The target is the holo-[acyl-carrier-protein] synthase from Deferribacter, and its sequence is: MLGCDIIEISRIKKAYLKYGEKFLDKILSNTEKKIFMEKEGSKYFYLAGRFAAKEAVVKCEDKKILSYTNIEILNSKTGKPFVKIKGVVRDDLKISISHSKDYAIAVCAKL
The starting binder is a nanobody, numbered sequentially along the chain shown: QVQLQESGGGLVQPGGSLRLSCAASGRISSDQSASWFRQAPGKEREFVAVALWTDRLTFYADSVQGRFTVSRDDAKNTVYLQMNSLKPEDTAVYYCAIGRDLGSLDSPDYWGQGTQVTVSA

This is the structural model for those sequences.
């Protein structure tokens, strides 16, 4: 099972500037929100990457997940991303996130 | 080019429910937002709810938070507003709007004609 998503970083920035913390609350877990708040010049890349990654996970799980905040995408000590759903690590879900100047893209594979 | 037609309005008692539908004559794409506004007699039109890109990104006016649910079925080119626990102050003409990204909030590409919702004992 595969899922992917691509999003313009500017769309994420506009929505964040419009809705502020309400936008973060719809997308990020509390842990991810703390990480977002610590960022300066890269926070919109982070937010766009997490949105794309969570959309990819939703598609990979056949759209059974109703809330983005139930999906956490965190980094191990080595910097490798991993997925938690409702607090449970999903080693069967592999995810990759990439950015260009204007876009974030993510792929999720269920192995 | 896209025409929007609301339906599902009517008279309902306080505490009751209604489901509004907004049928689009053309495709609603994932780069579009869909919103609901309302206008009571003698008042300015006010924002009610928006489905920004997907049903997972929804936002509401404080006055309806927890009582109303916006949704979209892009396969059917339809937007919905489920209204629960209705109050007399919800009485208004309800309008559907479609725009690119945040456009349905600021500069909608399309407006519906409106449907009357009346909440009275």
Every structure and every binding outcome below is computed, not measured, so a laboratory experiment might tell a different story.

## R56F/T58W/F59N

Is the R56F/T58W/F59N mutant affinity-enhancing, affinity-reducing or neutral toward the target? All three positions lie in the binder's CDR2. In the parent, which is the starting design, R56 forms a salt bridge with the target's E55, hydrogen-bonds to the backbone of I65 and rests on Y68. T58 only grazes K26, while F59 packs against Y19, K22, F23 and K26.

The prediction is affinity-reducing, by a wide margin, so the parent stays. The model finds no dependable placement for the new side chains. Perhaps N59 is too small and polar to replace an aromatic ring beside Y19 and F23, but three substitutions arrive together and none can be blamed alone.

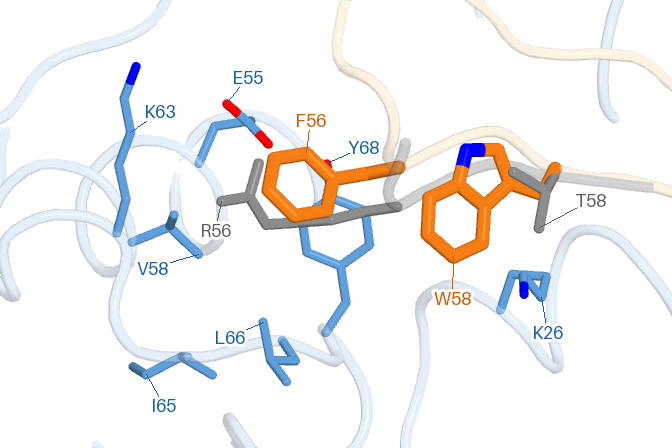
R56F and T58W laid onto the parent's pose, old side chains gray, new ones orange and target residues, including K26, E55 and Y68, blue. Only one of the repeated predictions is pictured each time, with dashes for its possible hydrogen bonds; a bond that most other predictions lack is treated as absent in the text.

## W53E/R56Y/L102Q

Does W53E/R56Y/L102Q compromise binding? In the parent, W53 in CDR2 packs on the target's I7, R11, I12 and F51. R56 holds E55, I65 and Y68 as before, and L102 in CDR3 lies against K14 and K18.

Yes, binding is predicted to be badly compromised, and the parent is kept. Again the modelled pose can't be trusted, so there are no new contacts to read. One suspicion is that E53 brings a negative charge close to the target's acidic E55. The other two substitutions may matter as much.

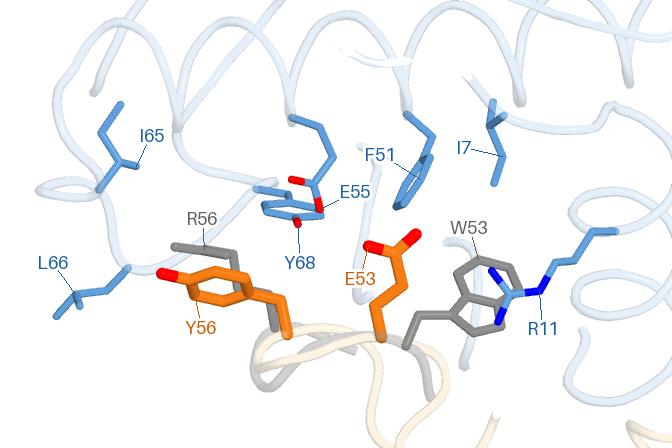
W53E and R56Y, old gray and new orange, near the target's R11, F51, E55 and Y68.

## L57Y

What is the binding outcome of L57Y, a single substitution in CDR2? The parent's L57 sits among the target's F23, I27, F51 and Y68, a largely greasy neighborhood.

A large reduction is predicted, and the parent remains. The model offers no reliable position for Y57. Since nothing else changes, the loss belongs to this substitution. Tyrosine is bulkier than leucine and carries a polar hydroxyl, which may suit such a greasy spot poorly.

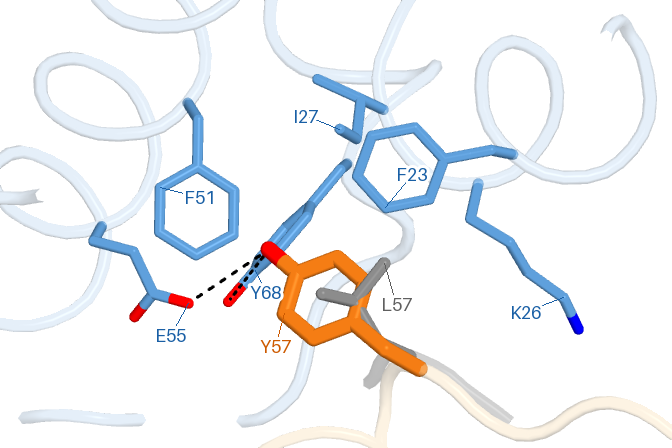
L57Y, old gray and new orange, among the target's F23, I27, F51 and Y68.

## D31R

How would you classify D31R: affinity-enhancing, affinity-reducing or neutral? D31 is in CDR1, and in the parent it does little more than brush the target's R11.

Affinity-enhancing, the model predicts, and this mutant becomes the new parent. R31 forms a salt bridge with the target's D5, and its backbone hydrogen-bonds to R11. Some packing by L57 and D101 is lost elsewhere. The likely reason is charge: a positive side chain now faces an acidic residue, where a negative one stood before.

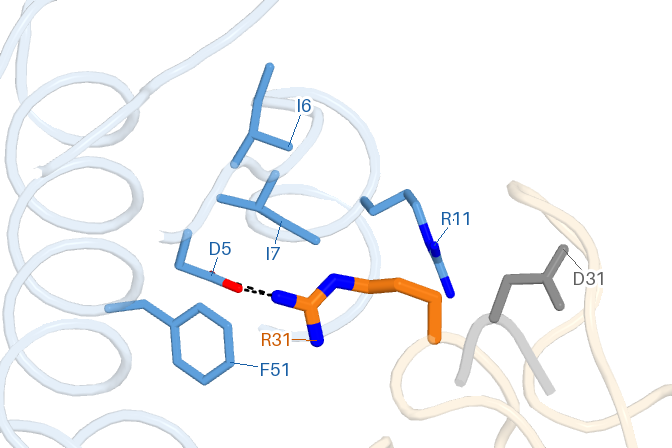
D31R, old gray and new orange, with the target's D5, I6, I7, R11 and F51.

## L52I/R56Y/F59V

Does L52I/R56Y/F59V, entirely within CDR2, compromise binding? In the new parent, L52 makes only slight contact with the target's A15, Y19 and F23. R56 packs on V58, L66 and Y68 and hydrogen-bonds to the backbones of K63 and I65. F59 keeps its place against Y19, K22, F23 and K26.

Yes, severely, according to the prediction, so the D31R parent stands. No trustworthy pose emerges. V59 is smaller than phenylalanine and lacks its ring, which may leave Y19 and F23 poorly covered, though the three changes can't be separated.

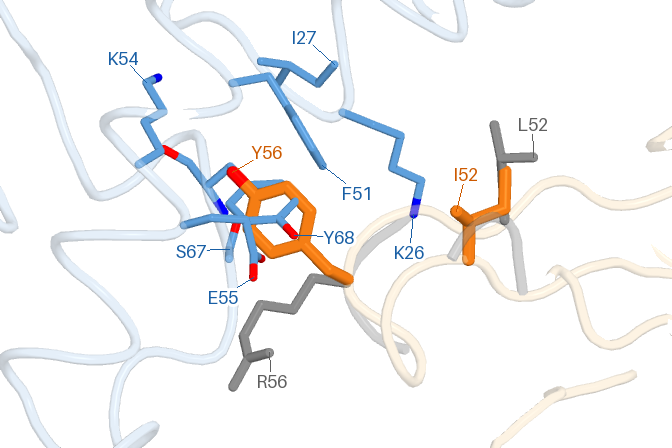
L52I and R56Y laid onto the parent's pose, old gray and new orange, near the target's I27, F51, E55 and Y68.

## W53R

What does W53R do to binding? In the parent, W53 in CDR2 packs on the target's R11, I12 and F51.

No meaningful shift is predicted, and the parent is retained. R53 still packs on F51 and gains a salt bridge with D5, while T58 loses a hydrogen bond to K26. Perhaps the new charge pairing roughly repays the aromatic surface given up.

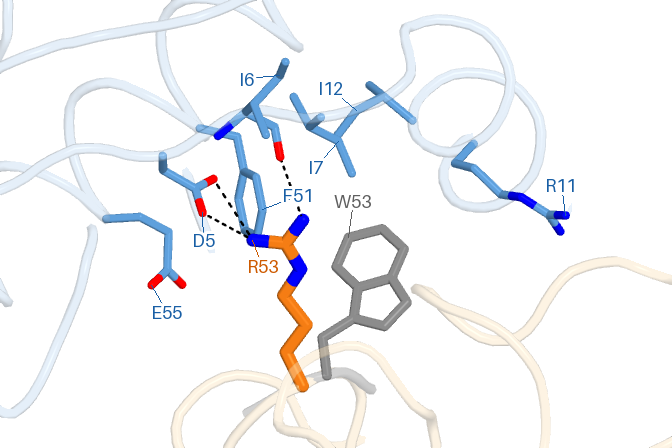
W53R, old gray and new orange, near the target's D5, R11, I12, F51 and E55.

## R31Y/S104L/L105Q

Is R31Y/S104L/L105Q affinity-enhancing, affinity-reducing or neutral? R31 in CDR1 holds D5 by a salt bridge and R11 through its own backbone. S104 and L105, both in CDR3, have no steady contact with the target in the parent.

It is predicted to be strongly affinity-reducing, and the parent stays. Y31 loses its hold on the target. L104 does pack on K18 and Y19, but Q105 merely skims K18. Losing the positive charge that pairs with D5 is a plausible cause, although the CDR3 changes could contribute.

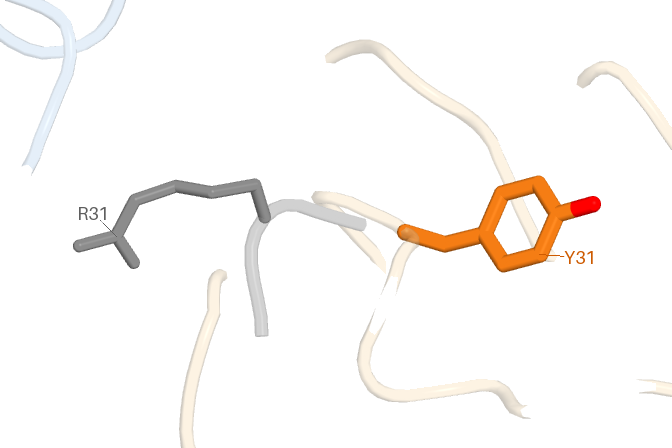
R31Y, with the old binder in gray laid onto the new pose in orange; no target residue is close enough to be drawn.

## S33A/W53R/L105E

Does S33A/W53R/L105E compromise binding? S33 in CDR1 and L105 in CDR3 lack steady target contacts in the parent, and W53 packs on the target's R11, I12 and F51.

It doesn't; predicted binding improves, and this mutant becomes the parent. A33 still touches nothing. R53 packs on F51 and E55, and E105 packs on Y19 and hydrogen-bonds to it. R56 regains its salt bridge with E55. The new contact at 105 may help, since glutamate can hydrogen-bond where leucine's side chain can't, but the gain belongs to the trio.

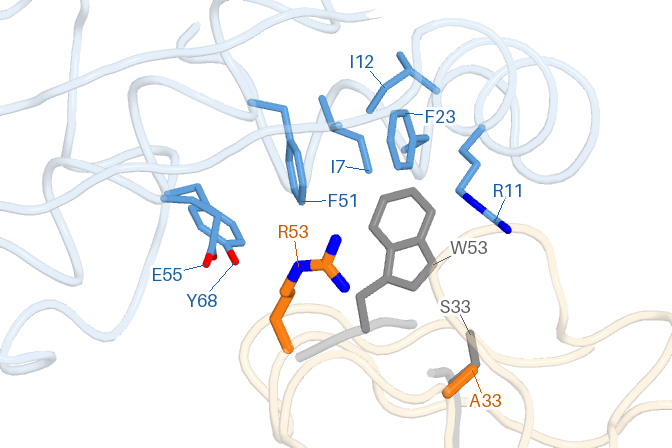
S33A and W53R, old gray and new orange, near the target's R11, F23, F51, E55 and Y68.

## F59W

What is the binding outcome of F59W? In the current parent, F59 packs on the target's Y19, F23 and K26.

A large reduction is predicted, and the parent is kept. Yet W59 touches Y19, K22, F23 and K26 and even hydrogen-bonds to the backbone of K22. These contacts don't explain the loss. Tryptophan's extra bulk may carry a cost that a contact list misses.

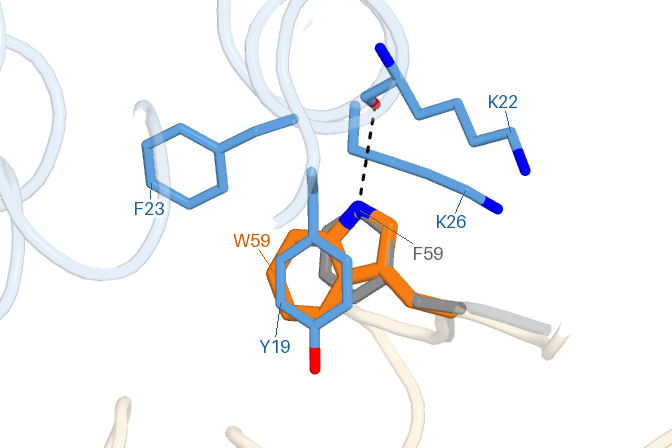
F59W, old gray and new orange, with the target's Y19, K22, F23 and K26.

## I28T

How does I28T classify? I28 belongs to CDR1 and has no steady contact with the target.

Neutral, by prediction, so the parent doesn't change. T28 makes no steady contact either. A few interactions shift elsewhere, including a new salt bridge from R53 to D5 and a lost hydrogen bond from R56 to Y68. A residue away from the interface plausibly has little direct say in binding.

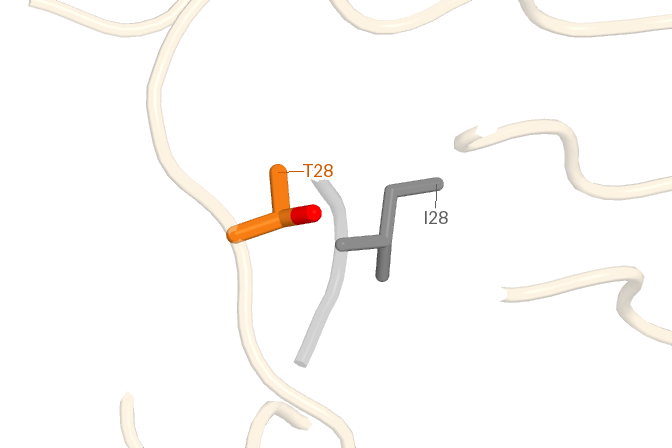
I28T, old gray and new orange, with no target residue close enough to be drawn.

## A34M

Does A34M, also in CDR1, compromise binding? The parent's A34 doesn't reach the target.

No, binding is predicted to stay intact, and the parent remains. M34 doesn't reach the target either, though D106 in CDR3 picks up a salt bridge with K14. The longer, greasy side chain seems to be tolerated here.

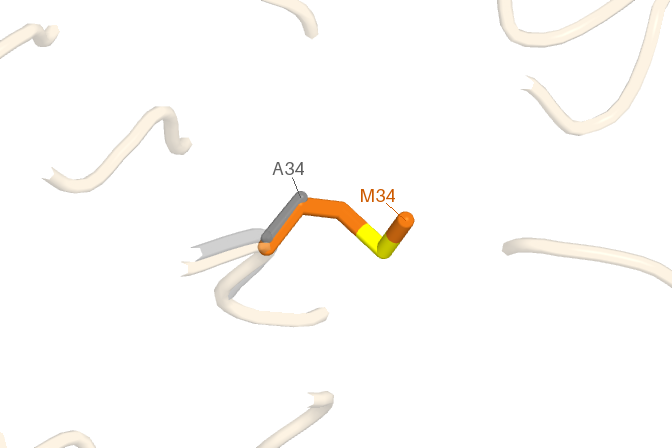
A34M, old gray and new orange, with no target residue close enough to be drawn.

## T58D

What follows from T58D in CDR2? The parent's T58 has only a glancing contact with the target's K26.

No meaningful shift is predicted; the parent holds its place. D58 does form a salt bridge with K26, as opposite charges should. But R56 gives up its salt bridge with E55 and its hydrogen bond to Y68, reaching the backbones of K63 and I65 instead. The gain may simply be offset.

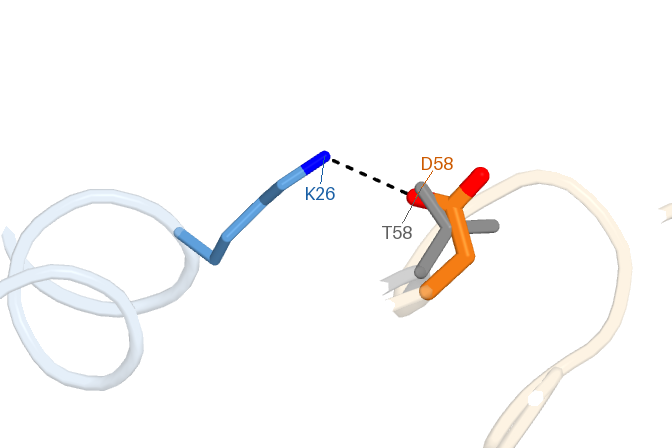
T58D, old gray and new orange, beside the target's K26.

## F59I/D101L/E105L

Is F59I/D101L/E105L affinity-enhancing, affinity-reducing or neutral? In the parent, F59 packs on the target's Y19, F23 and K26. In CDR3, D101 packs on R11, while E105 packs on and hydrogen-bonds to Y19.

Strongly affinity-reducing, the model predicts, and the parent survives. It gives no pose worth interpreting. The mutant removes an aromatic ring and two negative charges from a region rich in target lysines and arginine, a plausible but unseparated set of causes.

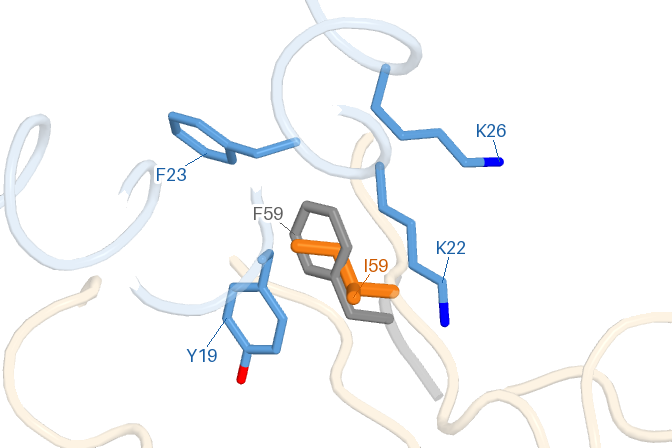
F59I, old gray and new orange, with the target's Y19, K22, F23 and K26.

## E105R

Does E105R compromise binding? This single substitution replaces the CDR3 glutamate that packs on and hydrogen-bonds to the target's Y19.

Yes, predicted binding drops sharply, and the parent stays. R105 has no steady contact, and D101 and L102 lose packing too. The target's K14 and K18 lie in this region, so a positive side chain is probably unwelcome.

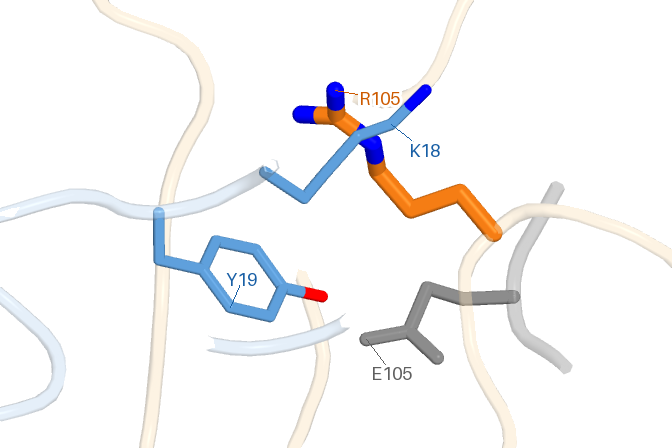
E105R, old gray and new orange, near the target's K18 and Y19.

## R53Y

What is the binding outcome of R53Y in CDR2? The parent's R53 packs on the target's F51 and E55.

A large reduction is predicted, so the parent is unchanged. Y53 keeps both contacts and adds a hydrogen bond to D5, so the contacts at this position don't account for the result. Elsewhere, R31 now lies close to the like-charged R11, which may hurt.

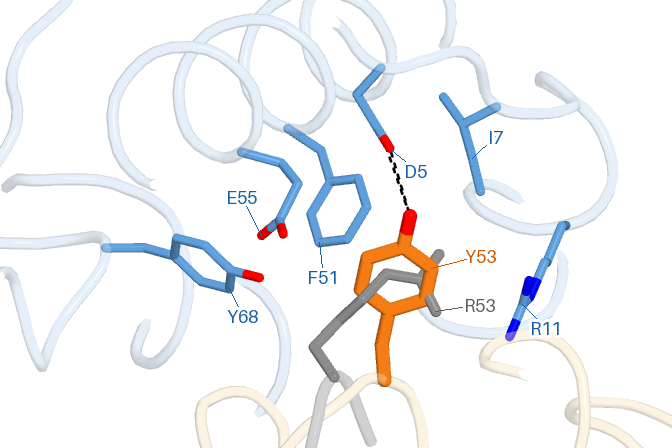
R53Y, old gray and new orange, near the target's D5, R11, F51 and E55.

## R31S

How would you classify R31S? The CDR1 arginine forms a salt bridge with the target's D5 and hydrogen-bonds to the backbone of I6.

Affinity-reducing, and strongly so, in the model's prediction; the parent stays. S31 has no steady contact. R53 picks up a salt bridge with D5, but that doesn't rescue the mutant. Serine is short and uncharged, so it probably can't replace what arginine does here.

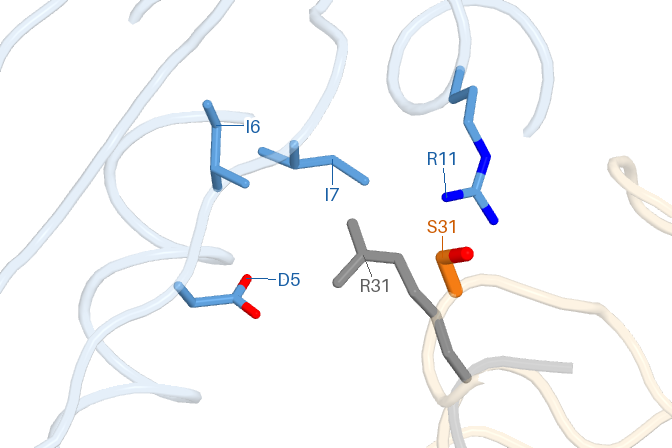
R31S, old gray and new orange, near the target's D5, I6, I7 and R11.

## R56M

Does R56M compromise binding? In the parent, R56 in CDR2 forms a salt bridge with the target's E55, packs on V58 and Y68, and hydrogen-bonds to Y68.

No, binding is predicted to hold about level, and the parent is kept. M56 packs on L66, S67 and Y68. Its greasy contact may make up for the lost charge pairing.

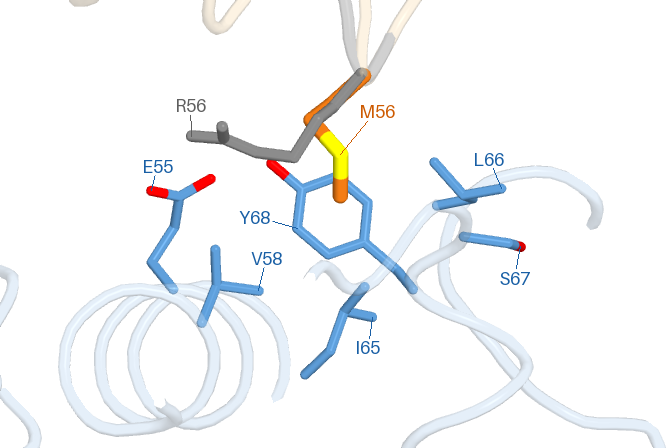
R56M, old gray and new orange, near the target's E55, V58, L66, S67 and Y68.

The best design overall is therefore the starting nanobody with D31R/S33A/W53R/L105E, predicted to bind far better than the start: QVQLQESGGGLVQPGGSLRLSCAASGRISSRQAASWFRQAPGKEREFVAVALRTDRLTFYADSVQGRFTVSRDDAKNTVYLQMNSLKPEDTAVYYCAIGRDLGSEDSPDYWGQGTQVTVSA

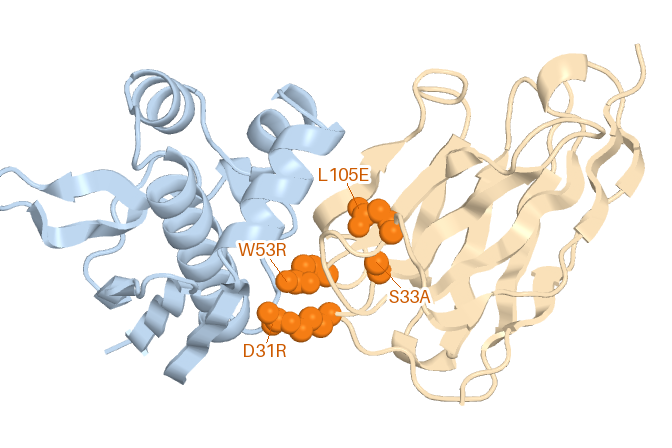
The whole final complex, target pale blue and binder pale orange, with the side chains that differ from the start as orange spheres.

## What this target wants from a binder

Which positions carry the interface? The predictions favor arginine at 31, facing the target's acidic D5: gaining it helps, and serine in its place costs dearly. They favor leucine at 57, among F23, I27, F51 and Y68, where tyrosine fails. They favor phenylalanine at 59, against Y19, F23 and K26. Tryptophan alone fails there, while asparagine, valine and isoleucine fail only in company, so their own share is unknown.

At 105, glutamate beside Y19 looks better than arginine. Its advantage over leucine is less certain, because it arrived with two other substitutions.

Where is there latitude? Position 56 accepts arginine or methionine, though mutants carrying phenylalanine or tyrosine there fail alongside other changes. Position 53 takes tryptophan or arginine about equally in the D31R parent, but tyrosine does badly in the later one. Threonine and aspartate look equivalent at 58, and 28 and 34 tolerate the single substitutions tried.

What should be avoided? The predictions advise against removing the positive charge facing D5, placing one at 105 near K14 and K18, or altering the snug residues at 57 and 59. They also warn that extra contacts, as with W59 and Y53, don't guarantee better predicted binding.